# A nanobody against an SRPBCC domain-containing protein

A helical glycine marks this site: with no side chain in the way, it offers its backbone directly to the nanobody's CDR3 loop. The target is an SRPBCC domain-containing protein from a Betaproteobacteria bacterium, possibly one domain of it. All structures and outcomes here are computed predictions, not laboratory measurements.

Target: MILARVFDAPRELMWKLWTEREHIGKWWGPKGFTLPGCEMDFRPGGTYRFVMRGPDGLDNPFHGVYREIVRNERIVFTAILDELPGHELLTTVTFADEGGKTKLTVRQTTPPGEAGRGQNQGWSETLARLADLAAEETKHGRRK

Starting nanobody: EVQLVESGGGLVQAGGSLRLSCVASGIDIGGSIMAWYRQPPGNERDWVATIGRRRTAYADSVKGRFTVSRDNAKNTLYLQMNSLEPEDTATYYCWDYLFFIWGQGTLVTVSS

Here is the predicted structure of the unmutated complex.
Amino acid sequence: MILARVFDAPRELMWKLWTEREHIGKWWGPKGFTLPGCEMDFRPGGTYRFVMRGPDGLDNPFHGVYREIVRNERIVFTAILDELPGHELLTTVTFADEGGKTKLTVRQTTPPGEAGRGQNQGWSETLARLADLAAEETKHGRRK
Amino acid sequence: EVQLVESGGGLVQAGGSLRLSCVASGIDIGGSIMAWYRQPPGNERDWVATIGRRRTAYADSVKGRFTVSRDNAKNTLYLQMNSLEPEDTATYYCWDYLFFIWGQGTLVTVSS
């Protein structure tokens, strides 16, 4: 899966929204999902553990490792849902400056033989929530 | 390509039954956490049922009437809907928790 979106916000703000615990819970997940658990050691080789709660009220804990962090440019991390220990996802997020805006790209890969490509409505909704948060943060900053 | 395609929707009288299907490609549904959601006309999307490796859960409004299941040989998720009521009218979507993907939906209309 590869999904890209241009955000009307600078890379530094988009980076903050992806990397600070206080912000991740505000946008992570498709519409109707929440993140009641969020622990992260944001450094190369650091681990994280999130708990994603769906509209079903069921908790879906997942965990991973930050494999690469290049400030304001790229995050590479793994993800394993605790219920599905045999299925590791690798996600690459890139932040490209486009004239004061940010082109954010999410690339997610699966093991060989399970190649999944196509529309990803869940990630599209997730990035839409991120765009709403980024717009709100930019609006407040402009007022000041 | 990971893709979910729902089918089996239609018009049914109250008290009737329908079986919805969700055919998956590009993933193995037996190795995932799957769910059914529905969106009533003009309303927000509501959760219906979840099936994981060790757990099955239902919304209170459908408990005892709906059954989620899967056929791994056909890579297909099912929703058996019995004792249908007009409030069950909605577009029904299947969902995969691993890949964050919905299908395009199938419309169920329950007439009184």

Numbering is sequential along each chain, not by an antibody scheme. Edits are always in the binder, and each candidate is compared with the parent sequence, the best design so far.

## CDR2 and CDR3

The first candidate changes Gly52 to Ser and Phe100 to Met. Gly52 grazes target Glu83, while Phe100 lies against target Pro30, Met52, Gly122 and Trp123, with a backbone hydrogen bond to Gly122. The predicted hold is neither tighter nor looser, so the parent stays. Ser52 hydrogen-bonds to Glu83, but binder Arg53 lets go of it. Met100 keeps the backbone bond with less packing, so gains and losses may cancel.

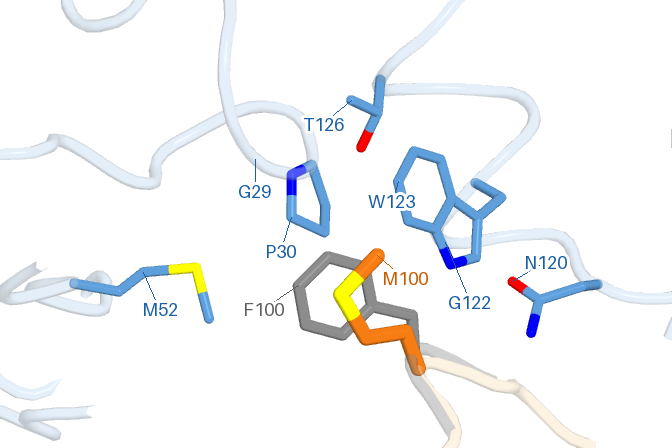
Phe100 to Met near target Pro30, Met52 and Gly122, with the old side chain gray, the new one orange and target residues blue. Throughout, dashed lines are the polar contacts of just the one model drawn; a bond that most other predictions lack is treated as absent in the text.

Next come Arg53 to Tyr and Arg55 to Tyr. Arg53 touches target Glu83 and Leu84; Arg55 forms a salt bridge with Glu83 and hydrogen-bonds to target Asp59 and Asn60. In this model, the edits leave the binder far worse at binding. No reliable pose emerges, so new contacts cannot be described. Removing positive charge beside an acidic patch is a plausible cause.

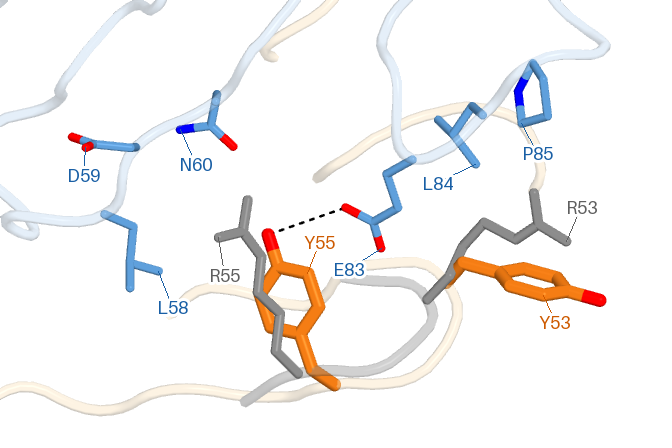
Arg53 to Tyr and Arg55 to Tyr near target Asp59, Asn60, Glu83 and Leu84.

Ile33 to Arg and Phe100 to Ser replace a residue resting on target Glu83 and the ring beside target Pro30. Should both edits be made, recognition is expected to deteriorate. Arg33 reaches target Leu58, Asp59 and Asn60, while binder Arg55 loses its bond to Asp59. Ser100 keeps only the backbone bond to Gly122, probably leaving a nonpolar hollow unfilled.

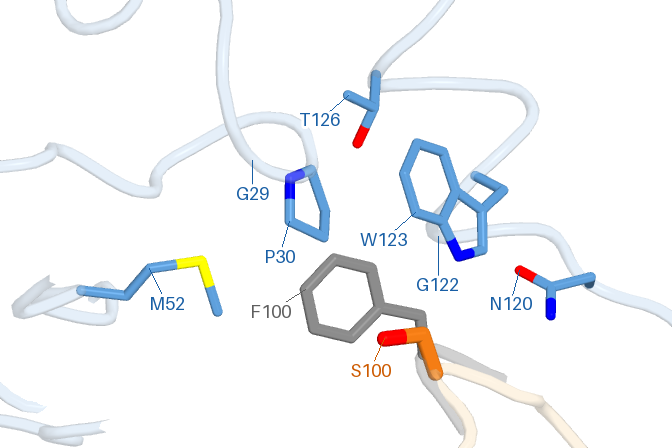
Phe100 to Ser near target Pro30, Met52, Gly122 and Trp123.

Another candidate pairs Tyr97 to Asn with Leu98 to Ile. Tyr97 contacts target Phe33 and Asn60 and hydrogen-bonds to Asp56; Leu98 sits among target Leu81, Leu84, His87 and Leu89. Predicted binding comes out weaker than the parent's. Asn97 appears too short to replace the ring or reach Asp56, and Ile98 loses His87.

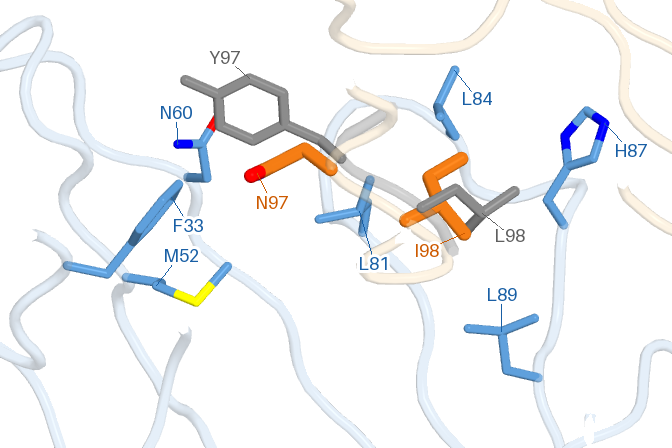
Tyr97 to Asn and Leu98 to Ile near target Phe33, Asn60, Leu81 and His87.

## The hollow beside target Gly122

Gly26 to Phe alters a position with no steady target contact, and Phe100 to Tyr adds a hydroxyl to the ring in the hollow. Against the parent, the prediction is worse. Phe26 finds no lasting partner. Tyr100 keeps its packing and hydrogen-bonds to target Trp28, but binder Trp102 loses target Gly122 and Glu125. Burying a hydroxyl may cost more than the bond returns.

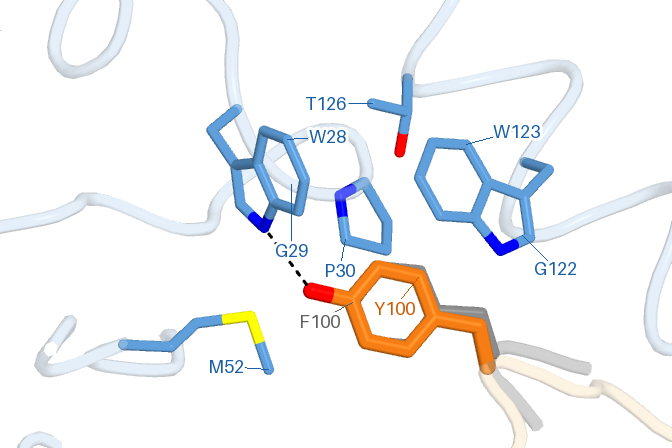
Phe100 to Tyr near target Trp28, Pro30, Met52 and Gly122.

Leu98 to Gly removes the side chain among the target's leucines, while Phe100 to Trp enlarges the ring beside target Pro30. The modelled hold is about the same, and the parent stays. Gly98 only brushes Leu81 and Leu89, whereas Trp100 extends to target Trp28, Gly29 and Thr126. Extra burial at one position may offset the loss at the other.

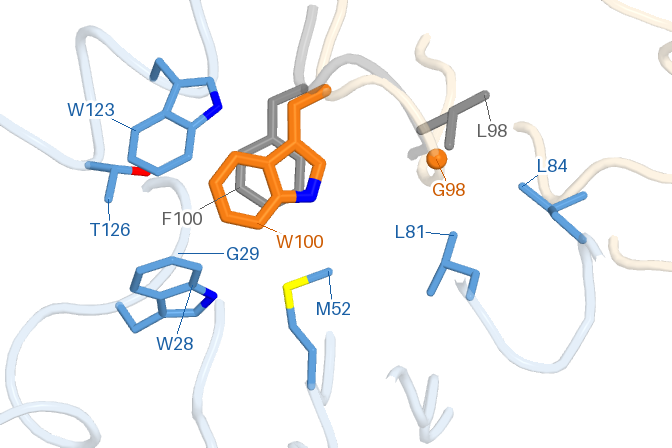
Leu98 to Gly and Phe100 to Trp near target Trp28, Met52, Leu81 and Trp123.

Gly31 to Lys, at a position skimming target Leu84 and His87, accompanies another Phe100 to Tyr in the hollow. The model suggests a poorer binder. Binder Lys31 remains peripheral, and Tyr100 now lacks both the Trp28 bond and the Trp123 contact. Tyrosine is the common suspect in this candidate and the one with Phe26, though it is never tried alone.

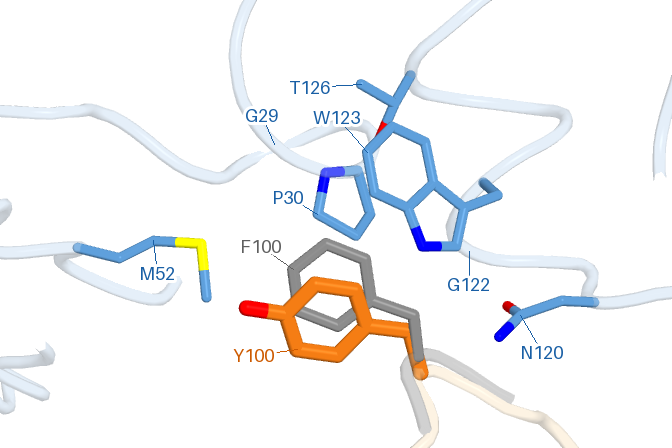
Phe100 to Tyr near target Pro30, Met52, Gly122 and Trp123.

Gly52 to Lys adds a side chain where the binder hardly meets target Glu83, and Phe100 to Leu removes the ring lying against target Pro30 and Met52. Recognition is predicted to improve greatly, and this becomes the parent sequence. Lys52 forms a salt bridge with Glu83 and takes over from binder Arg55 in bonding to the target's Asp59 backbone. Leu100 keeps Pro30, Met52 and the Gly122 backbone bond. A well-placed charge and a compact nonpolar fit could both help, but their shares cannot be separated.

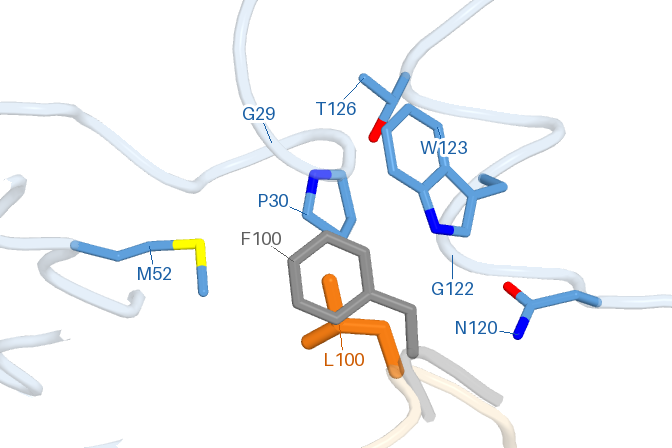
Phe100 to Leu near target Pro30, Met52, Gly122 and Trp123.

## The target's leucine patch and its neighbors

On this parent, Leu98 to Ile comes with Phe99 to Trp. Leu98 still occupies the leucine patch; Phe99 touches target Leu89 and bonds through its backbone to target Asn120. Computed binding is weaker than the parent's. Trp99 adds target Thr110 and Pro111, but Ile98 loses Leu81 and Leu89, and binder Leu100 loses Met52. The altered shapes may shift the loop off its seat.

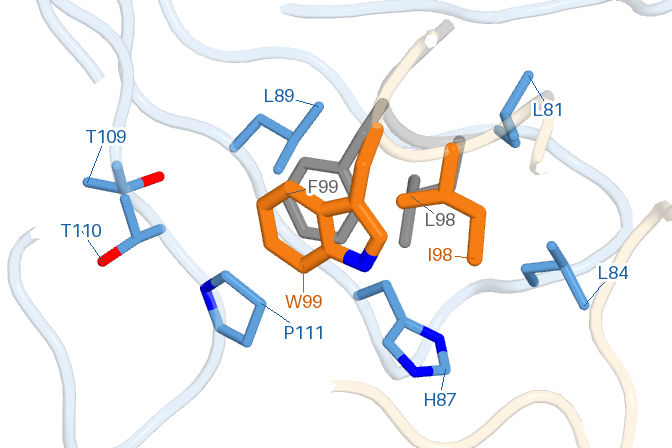
Leu98 to Ile and Phe99 to Trp near target Leu81, Leu89, Thr110 and Pro111.

Ile33 to Thr and Leu98 to Ser put hydroxyls in place of a residue now grazing target Asn60 and Leu84, and of the leucine in the patch. The predicted result is far worse. Thr33 hydrogen-bonds to Asn60, but Ser98 scarcely reaches Leu81, and binder Leu100 loses Pro30 and Met52. Unlike the Gly98 candidate, this one has no larger residue at 100 that might compensate.

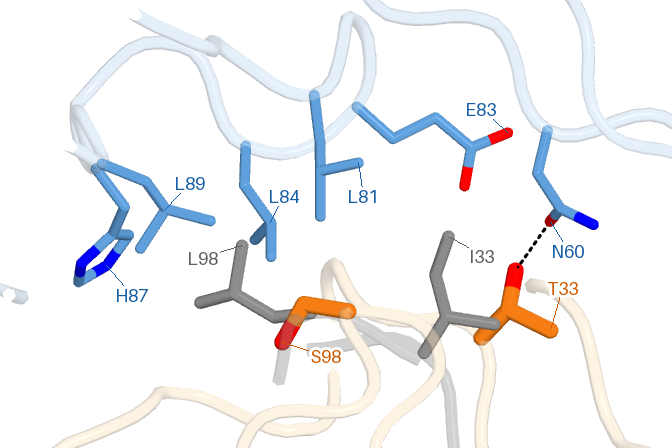
Ile33 to Thr and Leu98 to Ser near target Asn60, Leu81, Leu84 and Leu89.

The next edits are Ser32 to Trp, at the edge of target Leu84, and Leu100 to Ile, against target Pro30 and Met52. The expected hold is much looser. Trp32 gains Leu84 and His87, but Ile100 touches only Gly122 and loses the backbone bond. Branching close to the backbone may suit this hollow poorly, or the bulky Trp32 may displace the binder.

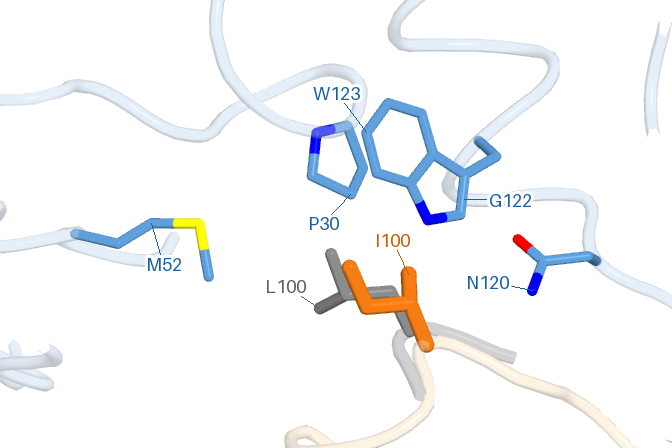
Leu100 to Ile near target Pro30, Met52 and Gly122.

Tyr97 to Thr and Phe99 to Asn remove the rings facing target Phe33 and Leu89. In the model, the binder becomes far worse at binding. Both replacements make only glancing contacts, and the hydrogen bonds from these positions to target Asp56 and Asn120 disappear. Small polar side chains probably leave too much nonpolar surface uncovered.

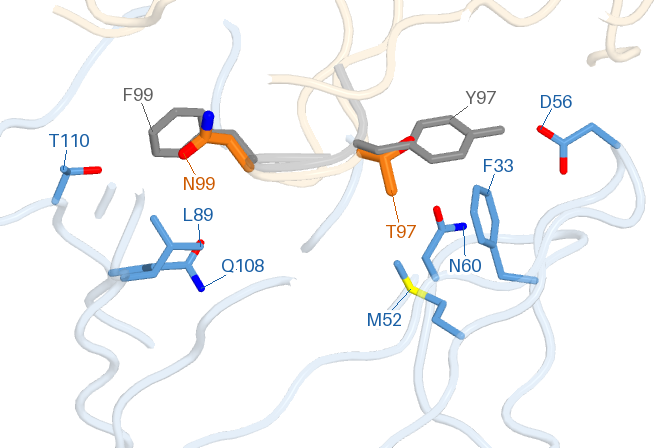
Tyr97 to Thr and Phe99 to Asn near target Phe33, Asp56, Leu89 and Thr110.

Ile33 to Leu and Leu98 to Ile swap isomers, one lightly touching target Asn60 and Leu84, the other within the leucine patch. With both made, predicted recognition deteriorates sharply. Leu33 meets target Glu83, Ile98 loses His87, and binder Trp102 loses its backbone bond to target Gln121. These modest shifts do not readily explain so large a drop.

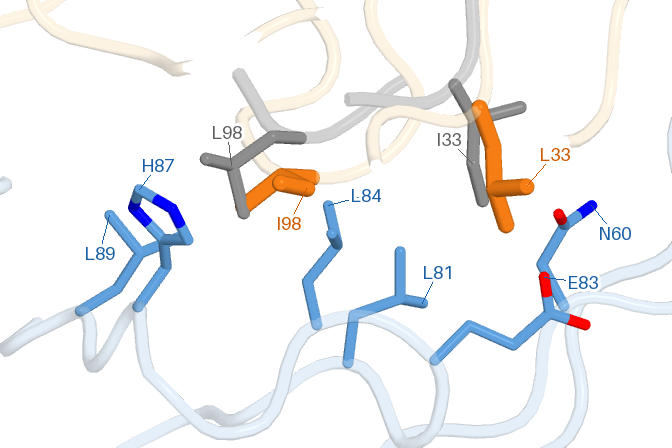
Ile33 to Leu and Leu98 to Ile near target Glu83, Leu84, His87 and Leu89.

## Around target Leu84

Ser32 to Ala changes a residue skirting target Leu84, and Arg53 to Pro one resting on target Glu83. Predicted binding comes out stronger, and this candidate becomes the parent sequence. Neither new residue makes much contact, but binder Ile33 settles against Leu84 and Lys52 against target Leu58. Proline may stiffen CDR2 in a useful shape, though the alanine could also contribute. The charge at 53 seems dispensable with Lys52 and Arg55 present.

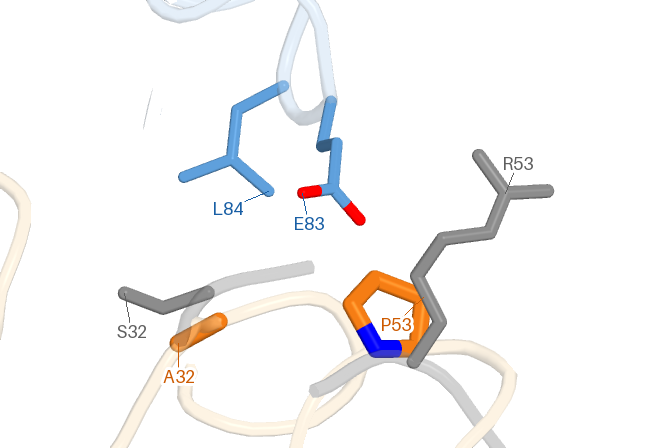
Ser32 to Ala and Arg53 to Pro near target Glu83 and Leu84.

Tyr97 to Gln and Leu98 to Ile replace the residue linking target Phe33 and Asp56 and the one touching target Leu81, His87 and Leu89. Against the parent, the prediction is far worse. Ile98 keeps those contacts and adds Leu84, but Gln97 trades Phe33 and Asp56 for target Asn60 and Leu81. Losing tyrosine is a likely cause, although every Ile98 candidate also fares poorly.

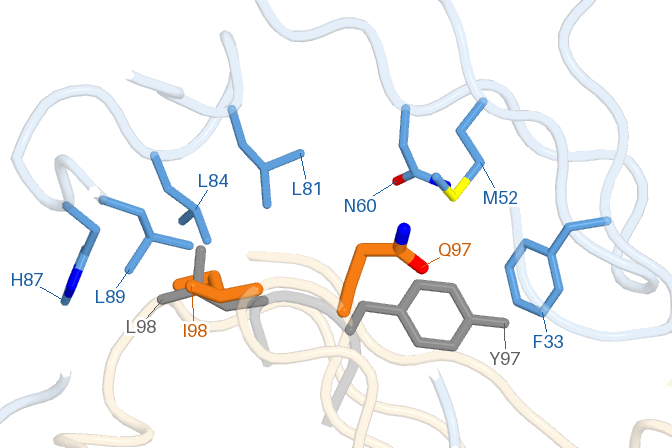
Tyr97 to Gln and Leu98 to Ile near target Phe33, Asn60, Leu81 and His87.

## What the target asks of a binder

The best design carries Ser32 to Ala, Gly52 to Lys, Arg53 to Pro and Phe100 to Leu. It is predicted to bind far better than the starting nanobody, with a confidently modelled interface.

Best design: EVQLVESGGGLVQAGGSLRLSCVASGIDIGGAIMAWYRQPPGNERDWVATIKPRRTAYADSVKGRFTVSRDNAKNTLYLQMNSLEPEDTATYYCWDYLFLIWGQGTLVTVSS

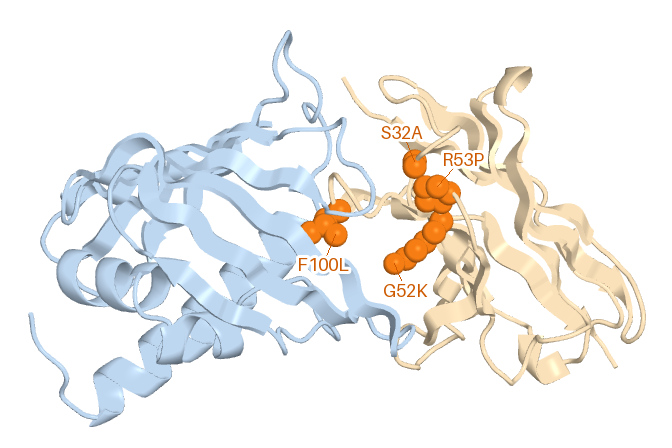
The whole final complex, with the target pale blue, the binder pale orange and the side chains that differ from the start as orange spheres.

The predictions favor a largely nonpolar CDR3: Tyr97 spanning target Phe33 and Asp56, Leu98 in the leucine patch, Phe99 on target Leu89, and Leu100 against target Pro30 and Met52. Backbone bonds from binder positions 99, 100 and 102 to target Asn120, Gly122 and Gln121 appear to hold this stretch in place.

Around that core, they favor Lys52 reaching target Glu83 and Asp59, alongside Pro53, a small Ala32 and the original Ile33. The framework also takes part, with binder Trp47 on target Pro55 and Asp56, and binder Glu44 and Arg45 forming salt bridges with target Lys31 and Glu125.

The predictions disfavor smaller polar residues at binder positions 97 to 100, isoleucine at 98 or 100, tyrosine at 100, and tyrosines replacing both Arg53 and Arg55. Since every edit comes paired with another, these preferences are inferences about individual positions.